# Mutating a minibinder against a TfoX N-terminal domain-containing protein

The target was a TfoX N-terminal domain-containing protein from Bacteroidota.

Target sequence: MSFNEKMADRVREMIAAAESNVEEKRMFSGLCFMVNDKMCVAVRADSIMVRLDPVMFEEIVGKEGVGPMVHHGREMKGYFFVDEEVLKTKKQLAYWLDLALDYNKFAKSSKKKK

Starting minibinder sequence: QDLDEFVDFEYDPSMDLEDAFVEMLRANRPRLRRARAAGRNVYRVVGELVEDNAPQLIIPLADGPESDAAIERVLRE

Here is the predicted structure of the unmutated complex.
Amino acid sequence: MSFNEKMADRVREMIAAAESNVEEKRMFSGLCFMVNDKMCVAVRADSIMVRLDPVMFEEIVGKEGVGPMVHHGREMKGYFFVDEEVLKTKKQLAYWLDLALDYNKFAKSSKKKK
Amino acid sequence: QDLDEFVDFEYDPSMDLEDAFVEMLRANRPRLRRARAAGRNVYRVVGELVEDNAPQLIIPLADGPESDAAIERVLRE
């Protein structure tokens, strides 16, 4: 169990206020919130990961505590880490969750078709 | 040869993402072993496989050390 449970509670409450089709799925060291069968936000030990429109990269890359998800030199486009140090207030967290929830409406489904 | 096909894995929507990730690795183990034998970075190969064929499994890659450890465990089997 290596995710911030208090942050998960904060995220859960805010997502539930906006969406009804929410499923929580474990990852190795985090808790992923699936909204309408699409990844929306994942809570980790010291950060969250948000799925945003990839065009947001230029707007957010200069923000403190934010960076793209890079895996072994490969950028996972549209996925960004946000350090919990910049998520202390409700307003700070809502900024990122509102962006993620807005993009979630257009994001491709994470479920495989049968 | 570049004819390796992504091997579908048994996906159960009720699975946690870490379990689904491990099943994907098992289904594609021969491909991963060949990539390692050819001197490729197997962790990058997994990232490419996920992004191209199973984007729902991008999330476990966020836990880099843990997903790398899972790759090594599957390759040892």
């Amino acid at each position: 169990m290596s995710f911030n449970e208090k942050m998960a509670d904060r995220v859960r409450e805010m997502i539930a206020a906006a969406e009804s089709n929410v499923e929580e799925k474990r990852m190795f060291s985090g808790l992923c919130f699936m909204v309408n069968d699409k990844m929306c936000v994942a809570v980790r030990a010291d950060s969250i990961m948000v799925r945003l429109d990839p065009v947001m990269f230029e707007e957010i890359v200069g923000k403190e505590g934010v960076g793209p998800m890079v895996h072994h030199g490969r950028e996972m486009k549209g996925y960004f880490f946000v350090d919990e140090e910049v998520l202390k207030t409700k307003k700070q967290l809502a900024y990122w969750l509102d962006l993620a929830l807005d993009y979630n409406k257009f994001a491709k489904s994470s479920k495989k078709k049968k | 040869q570049d004819l390796d096909e992504f091997v579908d894995f048994e996906y159960d929507p009720s699975m946690d993402l870490e379990d689904a990730f491990v099943e994907m690795l098992r289904a594609n183990r021969p491909r991963l072993r060949r990539a390692r034998a050819a001197g490729r970075n197997v962790y990058r190969v997994v990232g490419e496989l996920v992004e191209d064929n199973a984007p729902q499994l991008i999330i476990p890659l966020a836990d880099g050390p843990e997903s790398d450890a899972a790759i090594e465990r599957v390759l040892r089997e």

Every structure and binding outcome described here was predicted by computation, and none was measured.

## L61K

The first mutation put lysine in place of Leu61, which lay in the binder's third helix against the target's His71. Variant L61K was predicted to lower affinity, and the starting design was retained. The variant could not be placed reliably on the target, so its contacts were unknown. A charged side chain may have been a poor substitute for leucine's nonpolar packing.

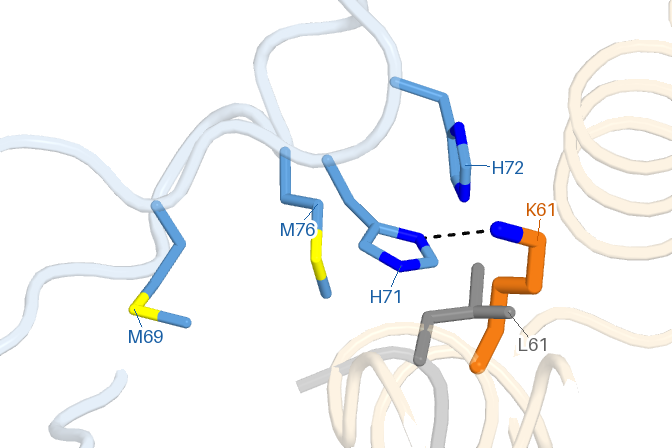
L61K near target Met69, His71, His72 and Met76, with the old side chain gray, the new one orange and target residues blue. Only one of the repeated predictions is pictured each time, with dashes for its possible hydrogen bonds; only those that persist from model to model count as bonds in the text.

## D8Y and P60F

Binder Asp8, in a loop, formed a salt bridge with target Lys112, while Pro60 in helix 3 rested on target Phe28. The binder bearing D8Y and P60F was predicted to engage the target far less tightly than the starting design, and was dropped. No dependable bound arrangement emerged. Losing the charge pair or crowding Phe28 could each have been responsible.

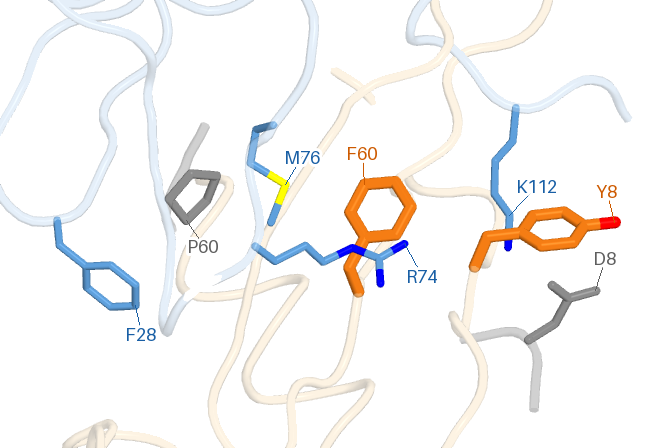
D8Y and P60F laid onto the earlier design's pose, with target Phe28, Arg74, Met76 and Lys112.

## I58A

Ile58 in binder helix 3 nestled against the target's Met69, Met76 and Tyr79. Once I58A was introduced, the predicted interaction weakened, so isoleucine stayed. Alanine only grazed Met76, and other contacts disappeared, including the salt bridge from binder Asp63 to target Arg44. A methyl group was probably too small to cover this hydrophobic patch and steady the helix.

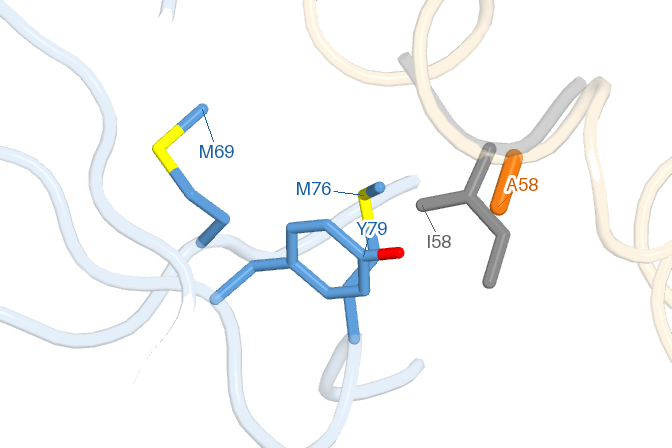
I58A beside target Met69, Met76 and Tyr79.

## Q56D

Gln56, also in binder helix 3, leaned on target Ser110. Variant Q56D was predicted to roughly preserve affinity and was not carried forward. Aspartate formed a salt bridge with target Arg51 and hydrogen bonds to the backbone of target Met39 and Ser110. Elsewhere, contacts with target Arg44, His72 and Arg74 were lost, which may have cancelled the local gain.

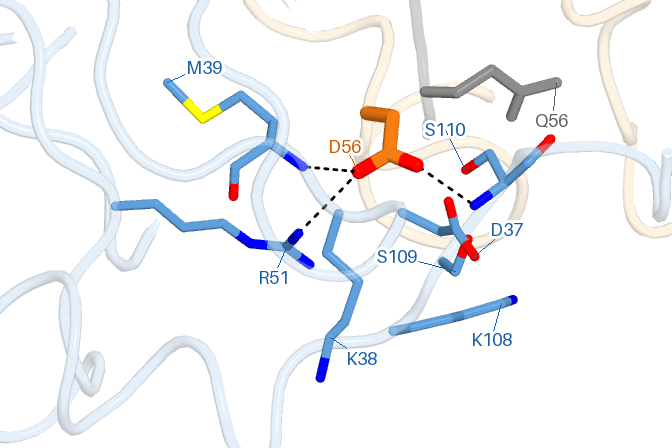
Q56D among target residues including Met39, Arg51, Ser109 and Ser110.

## N41L

The binder's loop residue Asn41 only brushed target His72. With N41L, the binder was expected to hold the target far less tightly than the best design so far, and the mutation was discarded. The complex could not be modelled with confidence. So faint an original contact did not explain the loss, although asparagine may have supported a loop shape that leucine could not.

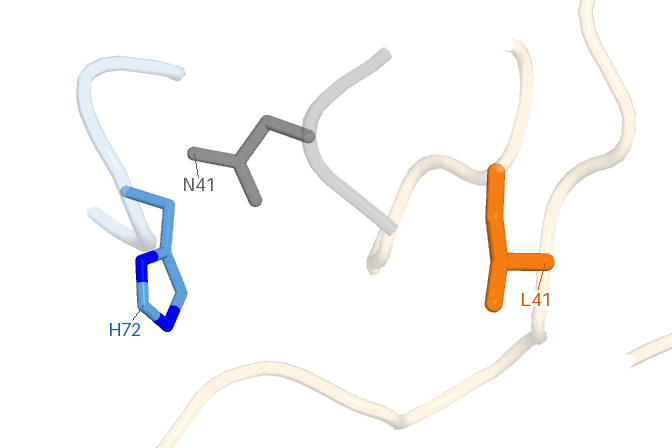
N41L laid onto the earlier design's pose, near target His72.

## R44V

The binder's own Arg44, in helix 2, lay against target His72 and hydrogen-bonded to its backbone. After R44V was introduced, the computed interaction weakened sharply, and arginine was retained. The variant's position on the target was uncertain. Valine's side chain could not make that hydrogen bond, but this variant alone did not establish whether the bond or valine's branched shape mattered.

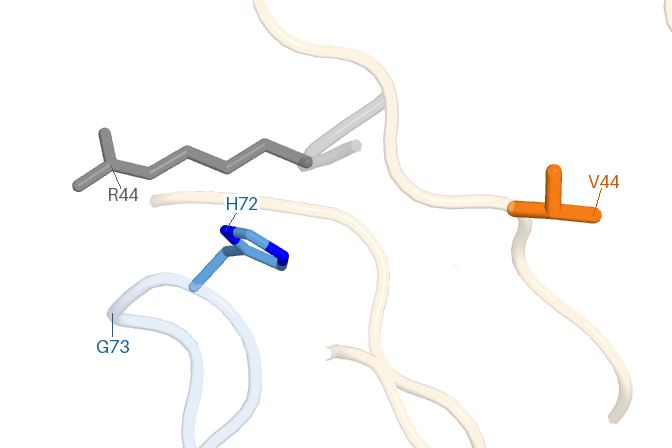
R44V laid onto the earlier design's pose, beside target His72 and Gly73.

## R44P and D63F

This variant changed binder Arg44, the partner of target His72, together with the loop residue Asp63, which hydrogen-bonded to the backbone of target Phe28 and Ser29 and paired with target Arg44. The combination of R44P and D63F was predicted to leave affinity about the same and was not adopted.

Pro44 still touched His72, and Phe63 lay against target Met27, Phe28, Gly30 and Arg44. New packing may have offset the lost polar bonds. Proline also lacked arginine's hydrogen bond, so that bond alone was a doubtful explanation for the valine result.

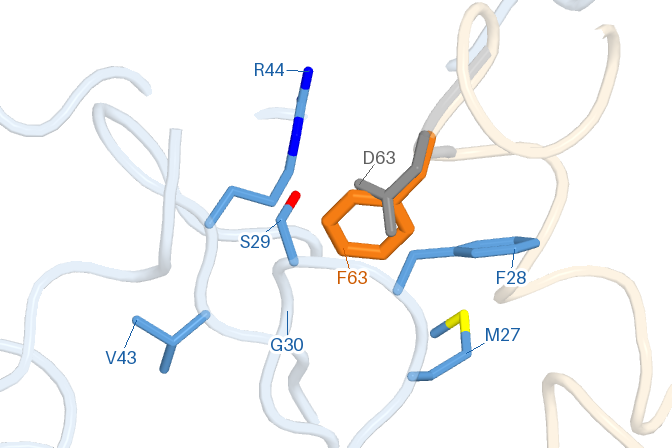
D63F among target residues including Met27, Phe28, Gly30 and Arg44.

## E51F and P60N

Glu51 in binder helix 2 formed a salt bridge with target Arg74 and touched target Met76, while binder Pro60 met target Phe28. The binder bearing E51F and P60N was predicted to engage the target about as tightly as the best design so far, which stayed in place. Phe51 kept the Met76 contact without the salt bridge, and Asn60 scarcely reached Phe28. Neither that charge pair nor proline's packing appeared essential, although the mutations could have compensated for each other.

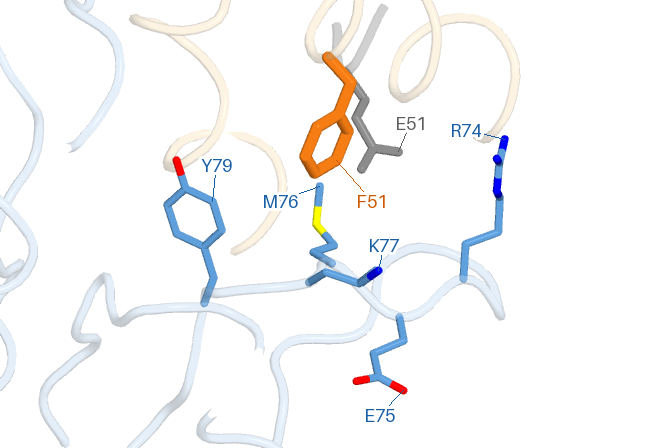
E51F near target Arg74, Met76, Lys77 and Tyr79.

## P60M

Binder Pro60, resting on target Phe28, was next changed alone. Once P60M was introduced, the predicted interaction strengthened, and this variant became the best design so far. Met60 reached target Met27 as well as Phe28, and neighbouring binder Ile59 gained target Ala42 while losing Cys32. Methionine's flexible, nonpolar chain probably suited this hydrophobic loop, and removing proline may also have eased the helix backbone.

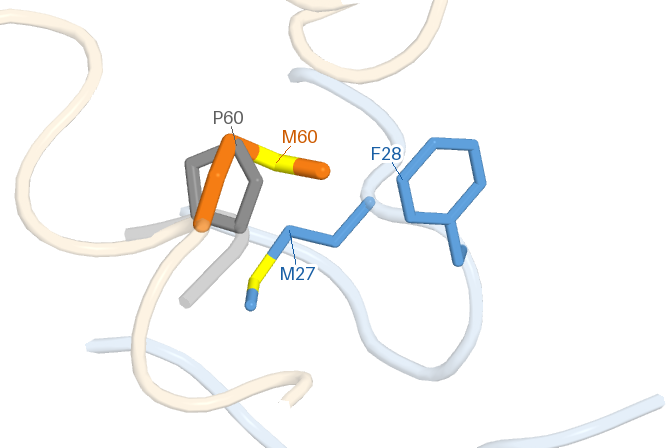
P60M beside target Met27 and Phe28.

## R44Q

In the design carrying Met60, binder Arg44 hydrogen-bonded to the backbone of target His72. Variant R44Q was computed to have about the same affinity and was set aside. Glutamine made the same backbone bond, suggesting that a neutral donor could serve here without arginine's positive charge.

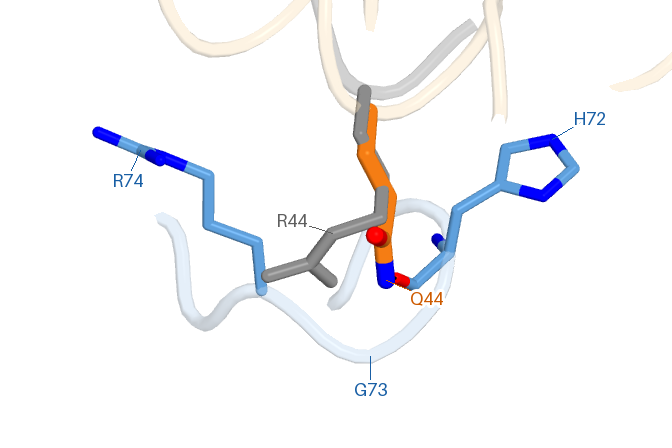
R44Q beside target His72, Gly73 and Arg74.

## M60R and L61F

In binder helix 3, Met60 covered target Met27 and Phe28, and Leu61 touched target His71 and Met76. The binder bearing M60R and L61F was predicted to engage the target much less tightly than the best design so far, and was rejected. It had no trustworthy placement on the target. A charge beside the hydrophobic loop or a bulky ring at position 61 could have disrupted the fit, but their effects could not be separated.

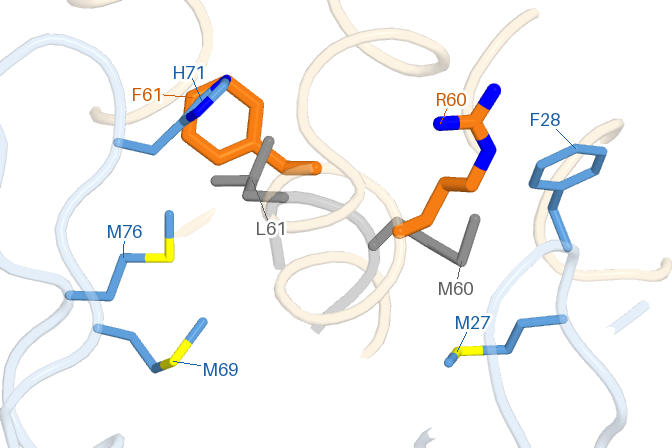
M60R and L61F with target Met27, Phe28, Met69, His71 and Met76.

## P55H

Pro55 in binder helix 3 sat against target Ser110. With P55H in place, the modelled interaction persisted essentially unaltered, and proline was kept. Histidine made only glancing contact with target Arg51 and Tyr79, while binder Glu18 gained a salt bridge with target Arg26. The original contact was probably modest or readily offset.

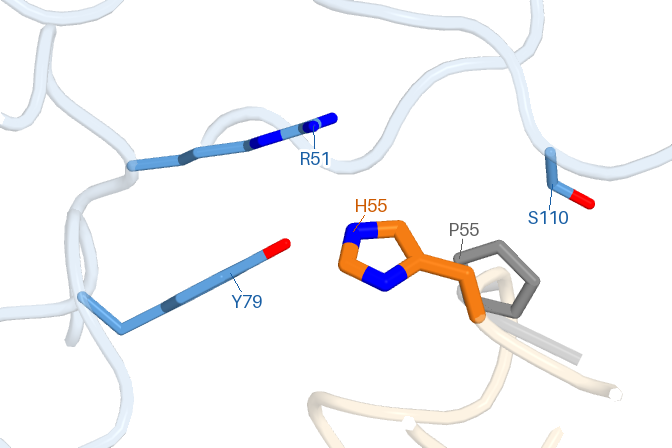
P55H near target Arg51, Tyr79 and Ser110.

## D16Y

Asp16, in the loop before binder helix 1, lay against target Arg26 and hydrogen-bonded to its backbone. Variant D16Y was predicted to reduce affinity and was not kept. Tyrosine found no lasting partner on the target, and binder Ala70 lost touch with target Phe28. A short, negatively charged acceptor apparently suited this spot beside an arginine better than a large ring did.

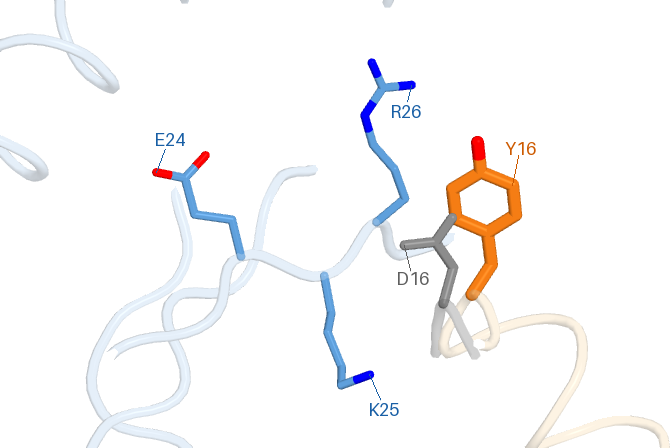
D16Y beside target Glu24, Lys25 and Arg26.

## E51F

Binder Glu51, still paired with target Arg74, was now mutated alone. The binder bearing E51F was expected to engage the target about as tightly as the best design so far, so glutamate remained. Phe51 gave up the salt bridge and settled against target Met76 and Lys77. This looked like an even exchange of charge pairing for nonpolar contact.

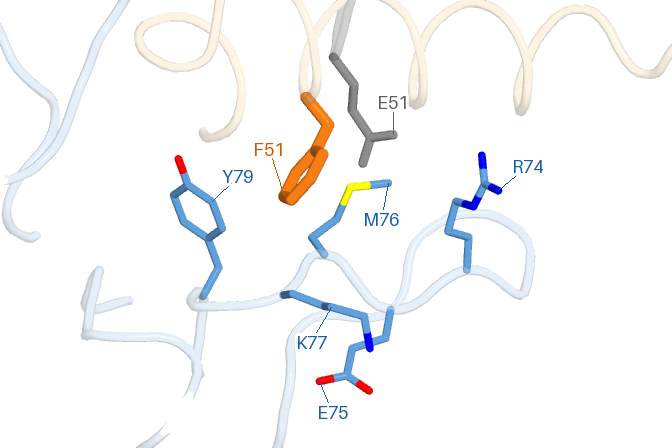
E51F with target residues including Arg74, Met76 and Lys77.

## I59A

Ile59 in binder helix 3 contacted the target's Met27, Met39, Ala42 and Met49. Once I59A was introduced, the predicted interaction grew stronger, and the mutation joined P60M in the best design so far.

Ala59 touched target Met27 and Cys32, while binder Ile58 took over Met39 and Met49. Binder Glu51 also gained a hydrogen bond to the backbone of target Lys77. The smaller residue may have let the helix settle more favorably, despite some lost contacts with target Arg26 and Phe28. The same truncation thus had opposite predicted effects at adjacent positions.

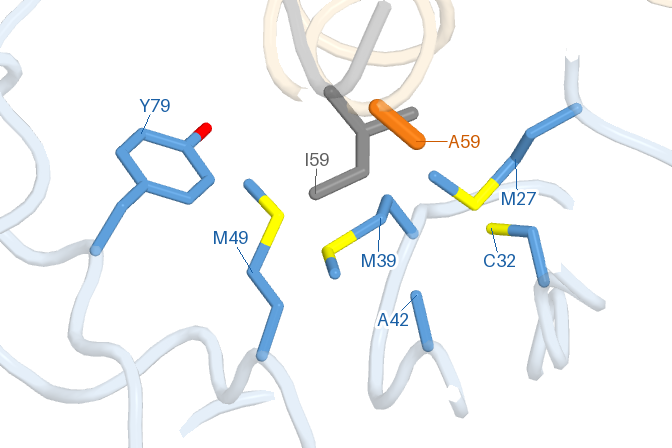
I59A among target Met27, Cys32, Met39, Ala42, Met49 and Tyr79.

## R44Q and Q56H

In the updated design, binder Arg44 rested on target His72, and binder Gln56 only skimmed target Met34 and Asp37. The variant combining R44Q and Q56H was predicted to enhance affinity, and both mutations were carried forward.

Gln44 hydrogen-bonded to the His72 backbone and also touched target Arg74. His56 lay against target Ser110, bonding to it through both backbone and side chain. Farther away, binder Glu10 gained contact with target Lys111, and binder Tyr11 with target Glu23 and Met34. These additions plausibly helped, but neither mutation could take sole credit, since R44Q had been tried alone only before I59A.

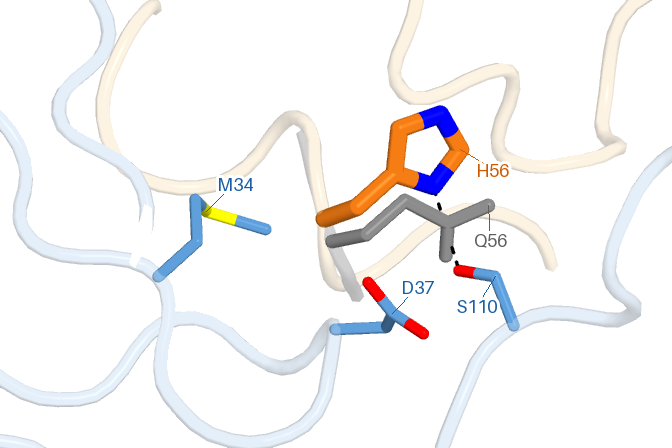
Q56H near target Met34, Asp37 and Ser110.

## N28Q

Asn28 in binder helix 1 had no persistent contact with the target. The binder bearing N28Q was predicted to engage the target far less tightly than the best design so far, and was discarded. Gln28 likewise found no partner, yet the newly gained contacts of binder Glu10 and Tyr11 vanished while others appeared. Direct contacts did not explain the result; a shift within the binder may have displaced its N-terminal loop.

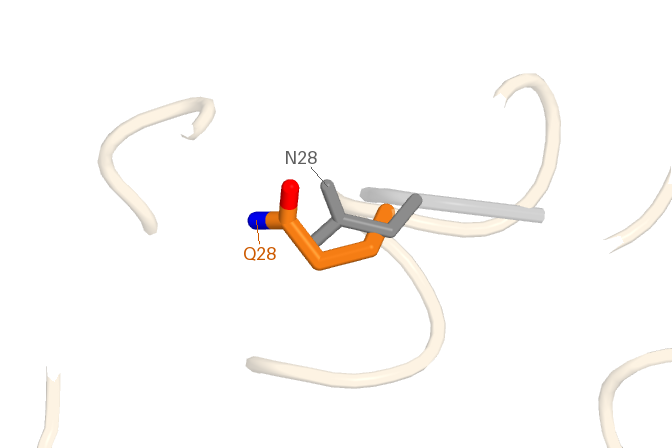
N28Q, with no target residue close enough to be drawn.

## The design carrying R44Q, Q56H, I59A and P60M

The best design overall combined these four mutations and was predicted to bind far better than the starting design, with a confidently modelled interface.

Final sequence: QDLDEFVDFEYDPSMDLEDAFVEMLRANRPRLRRARAAGRNVYQVVGELVEDNAPHLIAMLADGPESDAAIERVLRE

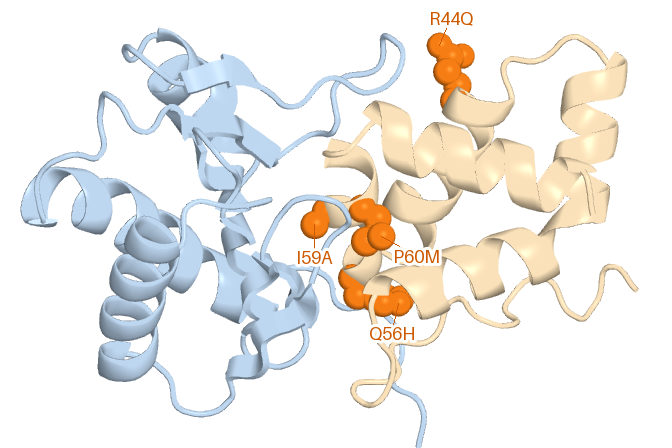
The whole final complex, with the target pale blue, the binder pale orange and the side chains that differ from the start as orange spheres.

## What the predictions favored

The predictions favored a closely fitted nonpolar face on binder helix 3. Ile58 supplied bulk against target Met39, Met49 and Tyr79, and a small Ala59 sat by target Met27 and Cys32. Flexible Met60 covered target Met27 and Phe28, while Leu61 met target His71.

Around that core, the preferred design used polar side chains. Binder Gln44 and His56, favored as a pair, hydrogen-bonded to target His72 and Ser110, and aspartate was preferred to tyrosine at binder position 16. The binder's Glu10 and Tyr11 lay along the target's lysine-rich tail, though neither was mutated. Salt bridges from binder Glu51 and Asp63 seemed replaceable by aromatic packing, the latter tested only alongside R44P.

The predictions argued against shrinking binder Ile58, placing lysine at 61 or valine at 44, and the pairs D8Y with P60F and M60R with L61F. They also favored keeping binder Asn28 and Asn41, where mutations were very costly despite little or no contact with the target.